Client: Which surface does this nanobody cover? The target is citrate lyase holo-[acyl-carrier protein] synthase from Endozoicomonas, possibly just one domain.

Target sequence: MSRVTLQDMLQARDWRREQQQRMLKQHGGSLISFTINMPGDVKDCYASRVAFEQGLKAVQTLLGKKDWQCLDTLTERKATGPLALMALAQPDTTVVKQAMIELENEHPLGRLFDLDVLDRDGRILSRKEFGAPVRKCLLCHLDAVICARSQQHDIQQLRTHIHELVMSQQTTVDE

Starting binder: EVQLVESGGGVVQPGGSLRLSCVASRIILENDIFAWYRQTPGNQRDWLATIQDGKPIYYADSVKGRFTVSRDNAKNTVYLQMNSLRPEDTALYYCRDNIRLYWGQGTLVTVSS

Co-folded model of the target and the binder:
Amino acid sequence: MSRVTLQDMLQARDWRREQQQRMLKQHGGSLISFTINMPGDVKDCYASRVAFEQGLKAVQTLLGKKDWQCLDTLTERKATGPLALMALAQPDTTVVKQAMIELENEHPLGRLFDLDVLDRDGRILSRKEFGAPVRKCLLCHLDAVICARSQQHDIQQLRTHIHELVMSQQTTVDE
Amino acid sequence: EVQLVESGGGVVQPGGSLRLSCVASRIILENDIFAWYRQTPGNQRDWLATIQDGKPIYYADSVKGRFTVSRDNAKNTVYLQMNSLRPEDTALYYCRDNIRLYWGQGTLVTVSS
């Protein structure tokens, strides 16, 4: 597993923004930007890979249920973590964001999903705009941002919990 | 092994036509979504068109009016009809299952004067 630097993450962010702008220009509808919330400087690991594949499958299933046509999908799996960009024919970004919030809340690994929705102008829709509660910490009841900023938990404690959560979703017949 | 196989690529003069085929190794369902992409050396794959039965067909501006996508579910095949070909259409052409995110191996199209 490779450690990433702040420079690596800034370059990945810039590249992601470029791809988002390109796809919005080409398709003109709603754009879903999917990454995995992984604490620490190792972003590409077993847990983030499993969470990404389950989340991607869950998004595709949801799009089918909503009858929202996915025109174009970009996926990248790099040391800076996995990324999916999904361009939809559905132009109403509000209903798309609502569905992404519901998926994040309902999926067993949904607390690891970061499902952004961008409008035609590249603006990222926030959970606050929808009256949705902010994300909670994985280990406590604090808001995730507040918990991270105050360093309520050791990074290794968070990573261990995430690994255990992901392993519980790899359920096989237990005997 | 390979779930999508493209064919029909070749060398053609500007203004010419080609029809690409993409054969799926499994039954194509009405709600399946397929797309065509192309790639030139050193560049990302470019989206060209997306097709799903019963839905509008979407095309990239660079090919709209010249390319037509279609499908024959009984033959498990998706087609790309390319007309009025230009040198800039020279690329490796891929079909993709846009739900399961599988790629074909690609078929080379060369448009040379």

Consultant: It lies along the target's stretch from Asp67 to Thr73, mostly loop and strand, and reaches helices carrying Gln19, Gln26, His27 and Leu56. Numbering is sequential along each chain, without an antibody scheme. Every structure here, and every gain, loss or tie, is computed rather than measured.

Client: What does P56Q+Y58N+I99V do? In CDR2, Tyr58 rests against target Gln69, Leu71 and Ala89, and Pro56 grazes Gln69. Ile99 in CDR3 brushes target Gln60.

Consultant: Computed binding goes down sharply, and the binder has no reliable placement. Small, polar asparagine may cover Leu71 poorly.

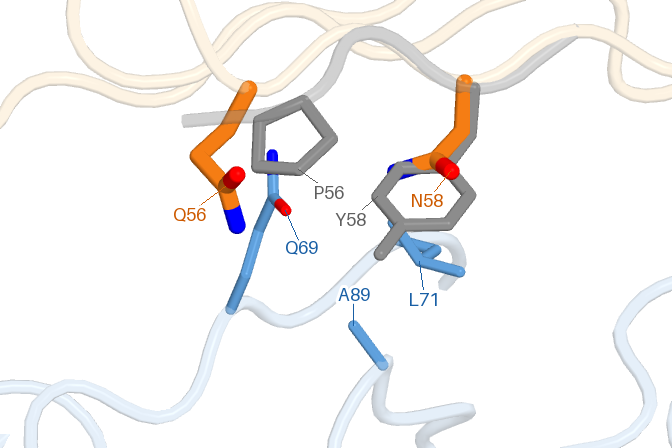
Y58N and P56Q overlaid on the starting pose near target Gln69, Leu71 and Ala89, with old side chains gray, new ones orange and target residues blue. Dashes in these pictures mark polar contacts in a single prediction; the description keeps to bonds found in a majority of the models.

Client: And I51L+L101F? Ile51 skims target Gln69, while CDR3's Leu101 sits against target Leu56 and Thr73.

Consultant: This variant is far less likely to bind, by the model. Its position is uncertain, so contacts cannot explain why.

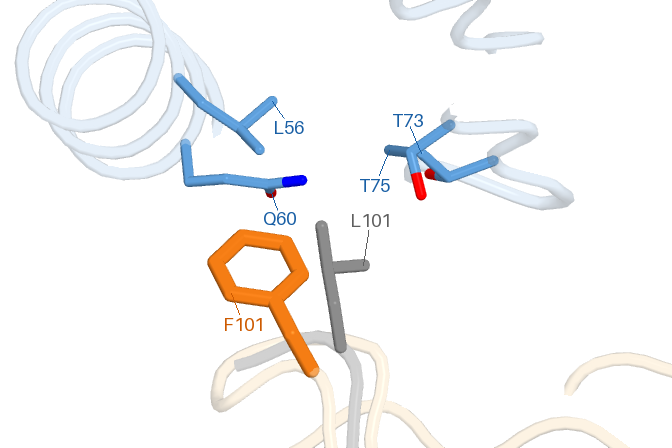
L101F overlaid on the starting pose near target Leu56 and Thr73.

Client: What about I33M+T50Y? Ile33 in CDR1 leans on target Gln69. Thr50 in CDR2 touches target Leu71 and hydrogen-bonds to its backbone.

Consultant: Computed binding goes down steeply, with no dependable pose. Tyrosine probably cannot put its hydroxyl where threonine's short side chain does.

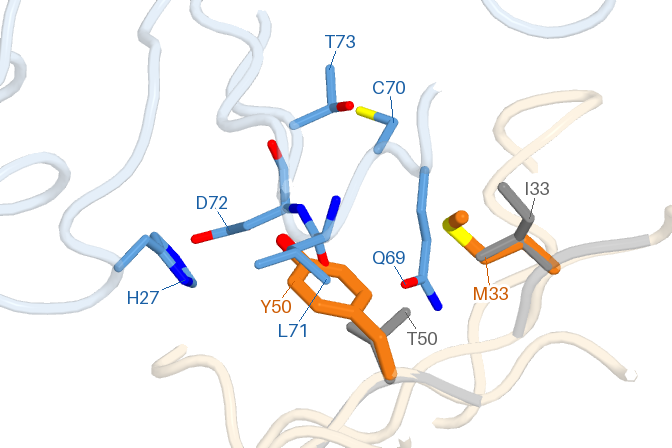
T50Y and I33M overlaid on the starting pose near target Gln69 and Leu71.

Client: P56Y+Y58G+L101D alters the binder's contacts with target Gln69, Leu71 and Ala89, and with Leu56 and Thr73. How does it fare?

Consultant: By the model, it is much less likely to bind, and it never settles. Glycine removes a ring and aspartate brings charge beside a leucine, both plausible costs.

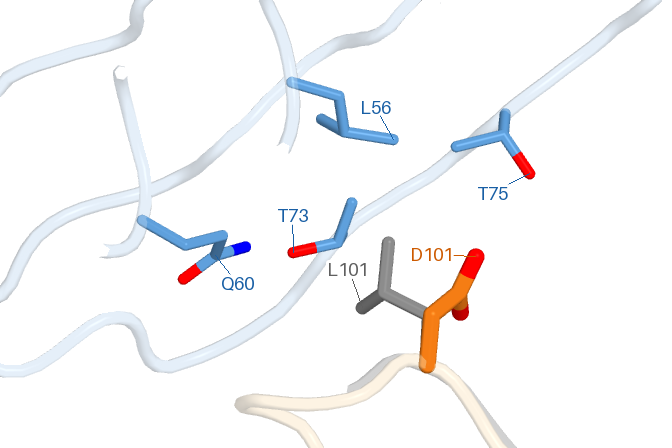
L101D overlaid on the starting pose near target Leu56 and Thr73.

Client: How about A35R+I51P+N98Y? Ala35 and Ile51 lightly touch target Leu71 and Gln69, respectively. Asn98 hydrogen-bonds to the backbone of target Cys70 and Leu71.

Consultant: Computed binding goes down a long way, leaving no trustworthy pose. Arginine or tyrosine may fit badly, or proline may distort the binder's strand.

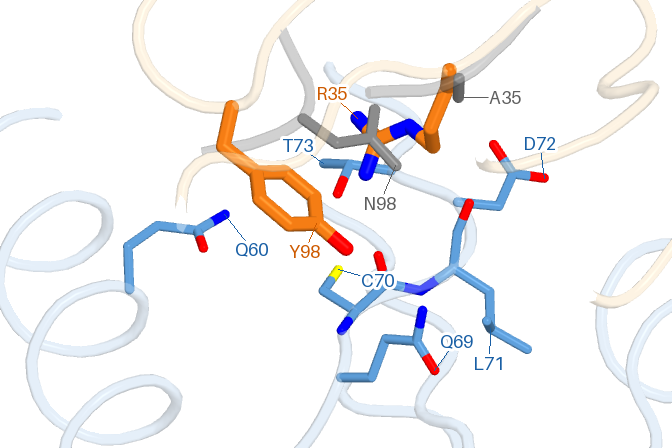
N98Y and A35R overlaid on the starting pose near target Cys70 and Leu71.

Client: T50L+Y58W replaces two binder residues touching target Leu71. What follows?

Consultant: It is far less likely to bind, by the model, and cannot be placed with certainty. Leucine lacks Thr50's hydroxyl, and tryptophan may be too bulky.

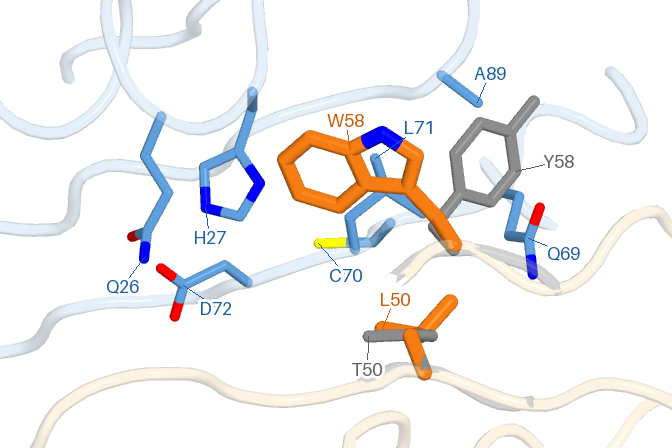
Y58W and T50L overlaid on the starting pose near target Gln69, Leu71 and Ala89.

Client: And L29S+P56K+Y58H? Leu29 has no lasting target contact, Pro56 grazes target Gln69, and Tyr58 covers Gln69, Leu71 and Ala89.

Consultant: Computed binding goes down heavily. Ser29 stays clear of the target, and His58 retains only Leu71. Lys56 hydrogen-bonds to Gln69 through backbone and forms a salt bridge with target Asp67, while binder Lys55 loses its own. The new bridge apparently just replaces the old.

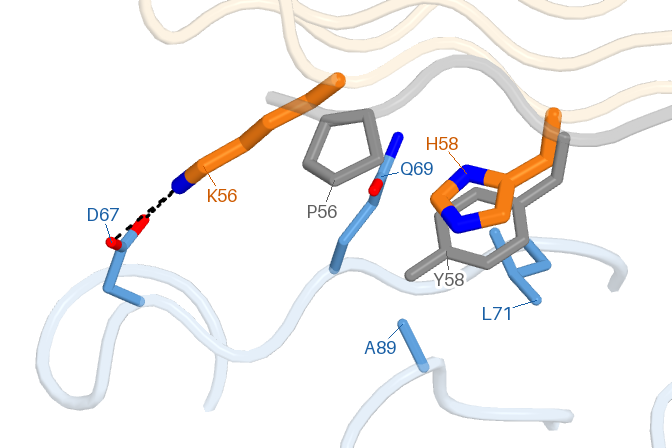
Y58H and P56K near target Asp67, Gln69 and Leu71.

Client: What of T50N+L101M? Thr50 bonds to target Leu71's backbone, and Leu101 meets target Leu56 and Thr73.

Consultant: This one is much less likely to bind, by the model, with an unreliable pose. Asparagine can hydrogen-bond, so geometry may matter beyond polarity, though methionine could be responsible.

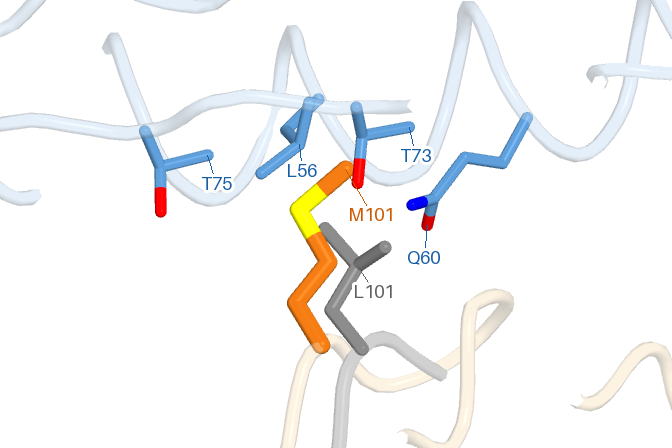
L101M near target Leu56 and Thr73.

Client: Then K55H+N98R? Lys55 pairs with target Asp67 and lies against Gln69; Asn98 bonds to the target's backbone.

Consultant: Computed binding goes down sharply, and no clear pose emerges. Histidine, shorter and mostly neutral, is probably a poor partner for aspartate.

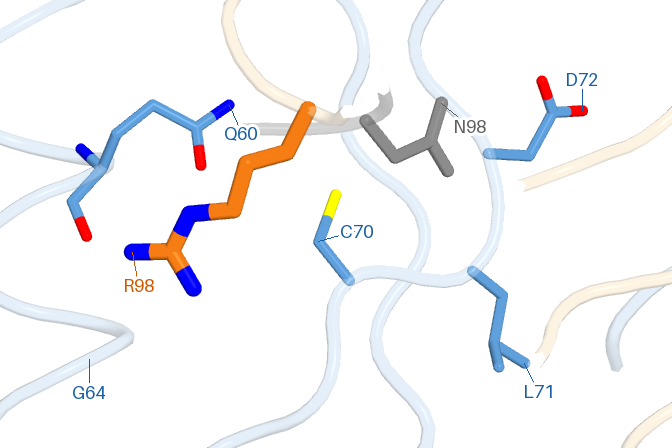
N98R overlaid on the starting pose near target Gln60, Cys70 and Leu71.

Client: What happens with N31Y+I99F? Asn31 has no persistent contact, and Ile99 just reaches target Gln60.

Consultant: It is more likely to bind, by the model, and becomes the working design. Phe99 lies against Gln60 and hydrogen-bonds to it through backbone, while Tyr31 stays off the target. The ring's broader surface may help, but neither swap is tested alone.

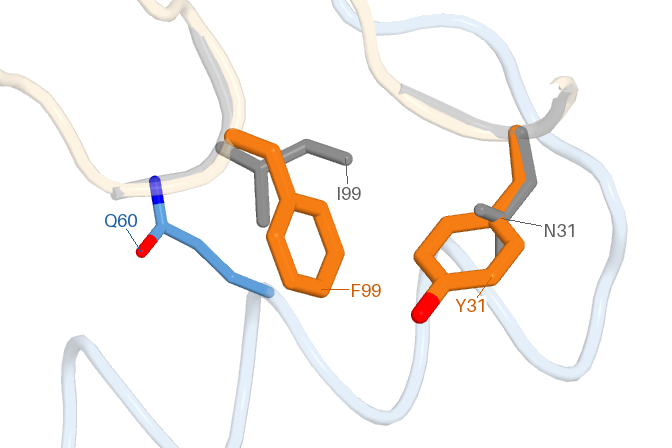
I99F and N31Y, with target Gln60.

Client: From there, A35V+Y58M+N98T? Ala35 brushes target Leu71, Tyr58 covers Gln69, Leu71 and Ala89, and Asn98 bonds to Cys70's backbone.

Consultant: Computed binding goes down. The binder shifts: Val35 still only brushes Leu71, Met58 keeps just Leu71, and Thr98 touches target Cys70 and Thr73. Thr98 and binder Tyr37 gain hydrogen bonds to Thr73, but Phe99 loses its Gln60 bond and Leu101 leaves Thr73. The losses seem to outweigh the gains.

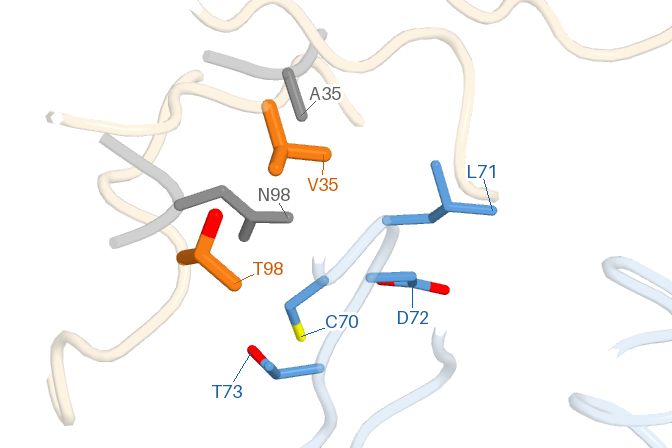
N98T and A35V near target Cys70, Leu71 and Thr73.

Client: And Y58F+F99Y+L101F? The old residues touch, respectively, target Gln69, Leu71 and Ala89; Gln60; and Leu56 and Thr73.

Consultant: By the model, it is less likely to bind than the working design. Binder Arg96 gains a hydrogen bond to Thr73, but Phe58 loses Gln69, Tyr99 touches Gln60 without the backbone bond, and Phe101 keeps only Leu56. These small losses may add up.

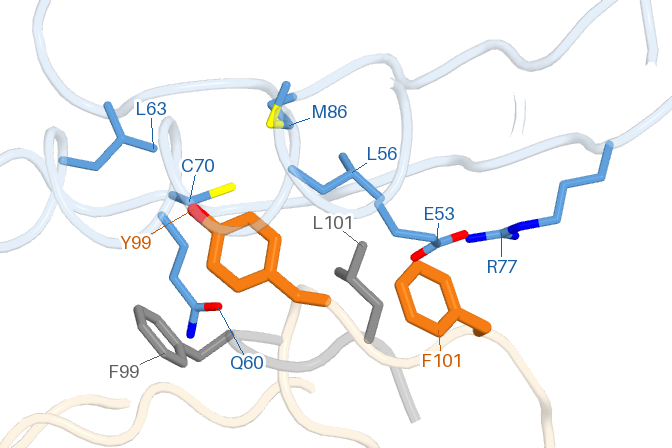
L101F and F99Y near target Leu56 and Gln60, with the old binder overlaid on the new pose.

Client: What does K55L+F99T do? Lys55 pairs with target Asp67, and Phe99 rests on target Gln60.

Consultant: Computed binding goes down steeply, and the placement is doubtful. Leucine cannot form a salt bridge and threonine offers less surface, so either could contribute.

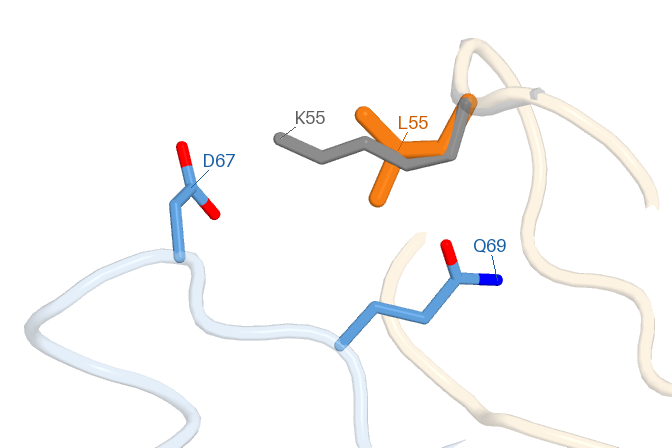
K55L near target Asp67 and Gln69.

Client: How about Y58E+N98Q, replacing the ring on target Leu71 and the amide bonded to Cys70's backbone?

Consultant: The variant is far less likely to bind, by the model, and finds no firm pose. Charged glutamate may suit Leu71 poorly; glutamine's share is unknown.

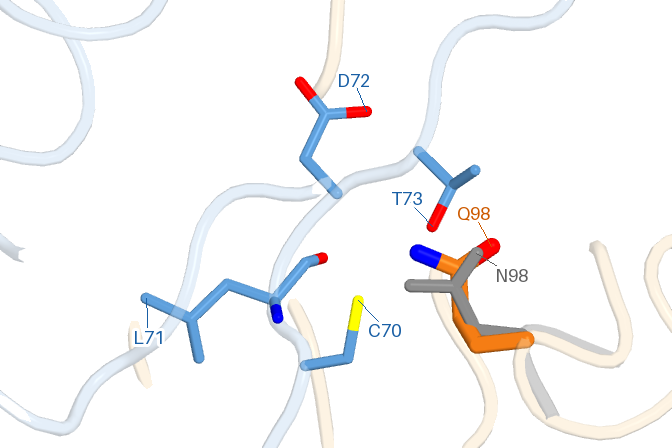
N98Q overlaid on the working design's pose near target Cys70 and Leu71.

Client: And Q52S+F99N? Binder Gln52 skims target Gln69, and Phe99 lies on target Gln60.

Consultant: Computed binding goes down greatly, without a credible pose. Losing the ring against Gln60 is one possible cause.

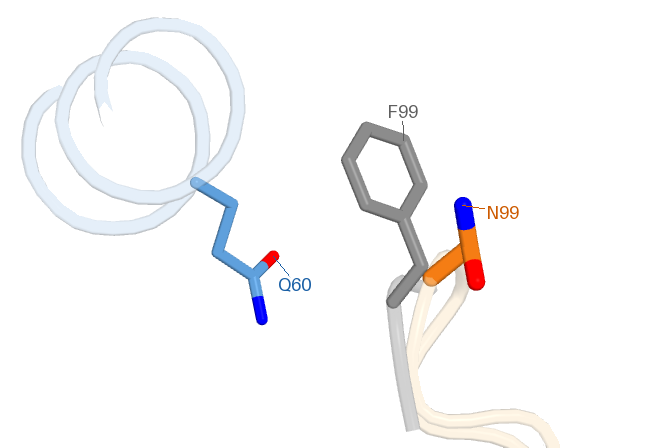
F99N overlaid on the working design's pose near target Gln60.

Client: What about T50I+K55N+R96N? Thr50 and Arg96 bond to the backbone of target Leu71 and Thr73, respectively, and Lys55 pairs with Asp67.

Consultant: It is much less likely to bind, by the model, and its position is unresolved. Removing a hydroxyl and two long, positive side chains probably undoes these polar anchors.

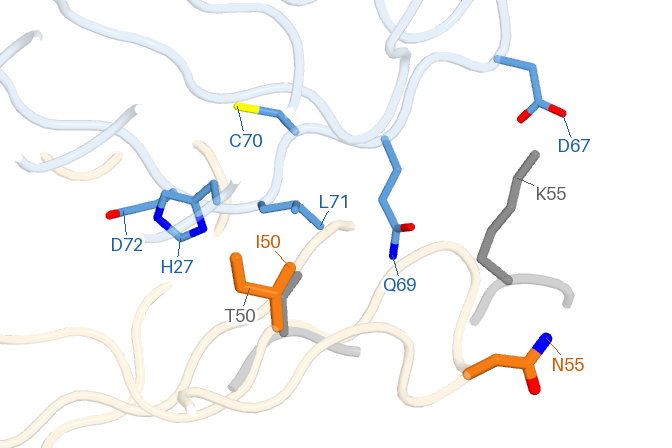
T50I and K55N overlaid on the working design's pose near target Asp67 and Leu71.

Client: And A35M+Y58H+N98Q? Ala35 brushes target Leu71, Tyr58 covers Gln69, Leu71 and Ala89, and Asn98 bonds to Cys70's backbone.

Consultant: Computed binding goes up, making this the working design. Met35 reaches target Cys70, Asp72 and Thr73, perhaps filling space that alanine leaves. His58 hydrogen-bonds to Gln69 and keeps Leu71. Gln98 rests on target Gln60, taking over Phe99's backbone bond. Binder Ile33 gains Cys70, and Tyr37 and Arg96 gain bonds to Thr73, which Leu101 leaves. His58 and Gln98 each appear in earlier losing variants, so their value may depend on the accompanying swaps.

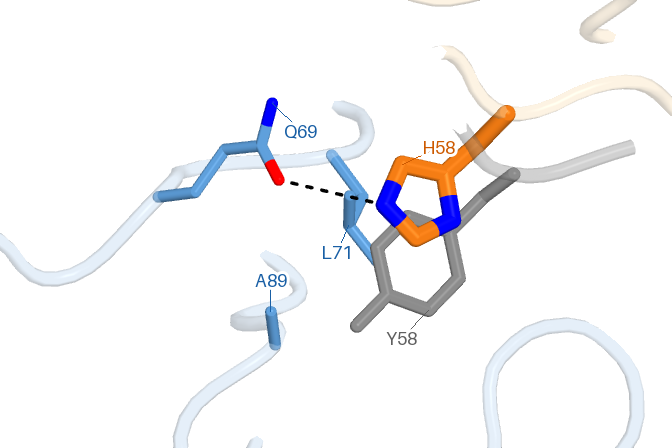
Y58H near target Gln69, Leu71 and Ala89.

Client: What about H58Y+F99I? His58 bonds to target Gln69 and touches Leu71; Phe99 now lies against target Lys57 and Gln60.

Consultant: By the model, it is less likely to bind. Tyr58 touches Gln69 and Leu71 without the hydrogen bond, although binder Pro56 gains a backbone bond to Gln69. Ile99 has no lasting contact, and Leu101 trades a backbone bond to target Thr75 for simple contact. This suggests that His58, Phe99 or both help.

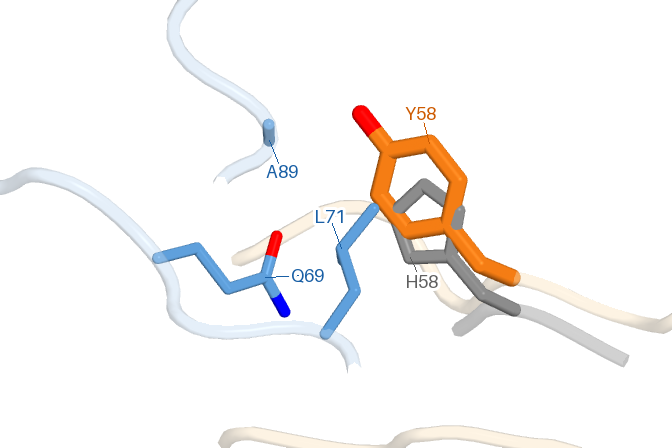
H58Y near target Gln69, Leu71 and Ala89.

Client: Which design comes out best?

Consultant: The one carrying N31Y+A35M+Y58H+N98Q+I99F. It is far more likely to bind than the start, by the model, and its predicted interface is confident.

Final sequence: EVQLVESGGGVVQPGGSLRLSCVASRIILEYDIFMWYRQTPGNQRDWLATIQDGKPIHYADSVKGRFTVSRDNAKNTVYLQMNSLRPEDTALYYCRDQFRLYWGQGTLVTVSS

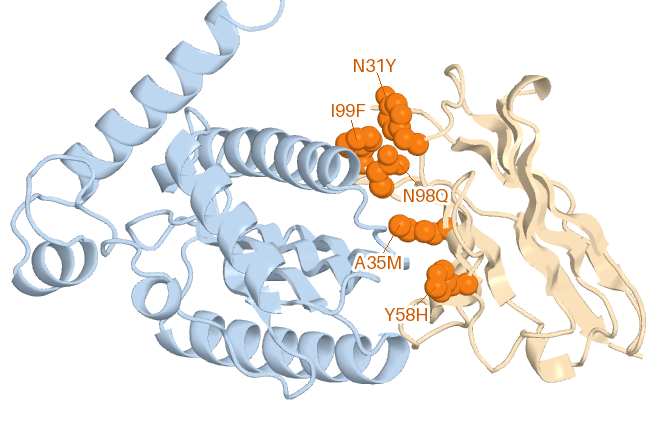
The final complex, with the target pale blue, the binder pale orange and side chains differing from the start as orange spheres.

Client: So what does this target want from a binder?

Consultant: The predictions favor close packing and hydrogen bonds along its Cys70 to Thr73 stretch, supplied by binder Met35, Tyr37, Trp47, Thr50 and Arg96. They favor a small hydroxyl side chain at binder position 50, a positive Lys55 facing target Asp67, and a ring at 58 that covers Leu71 and can bond to Gln69.

Against the target's helix, they favor Gln98 and aromatic Phe99 at Gln60, and hydrophobic Leu101 against target Phe52, Glu53 and Leu56. Binder Gln44 and Tyr102 add hydrogen bonds to target Gln19 and Arg77, though neither is varied.

They disfavor replacing Thr50, Lys55 or Leu101, shrinking Phe99, or putting a tiny or acidic residue at 58. Since every variant combines swaps, these preferences are inferences from combinations.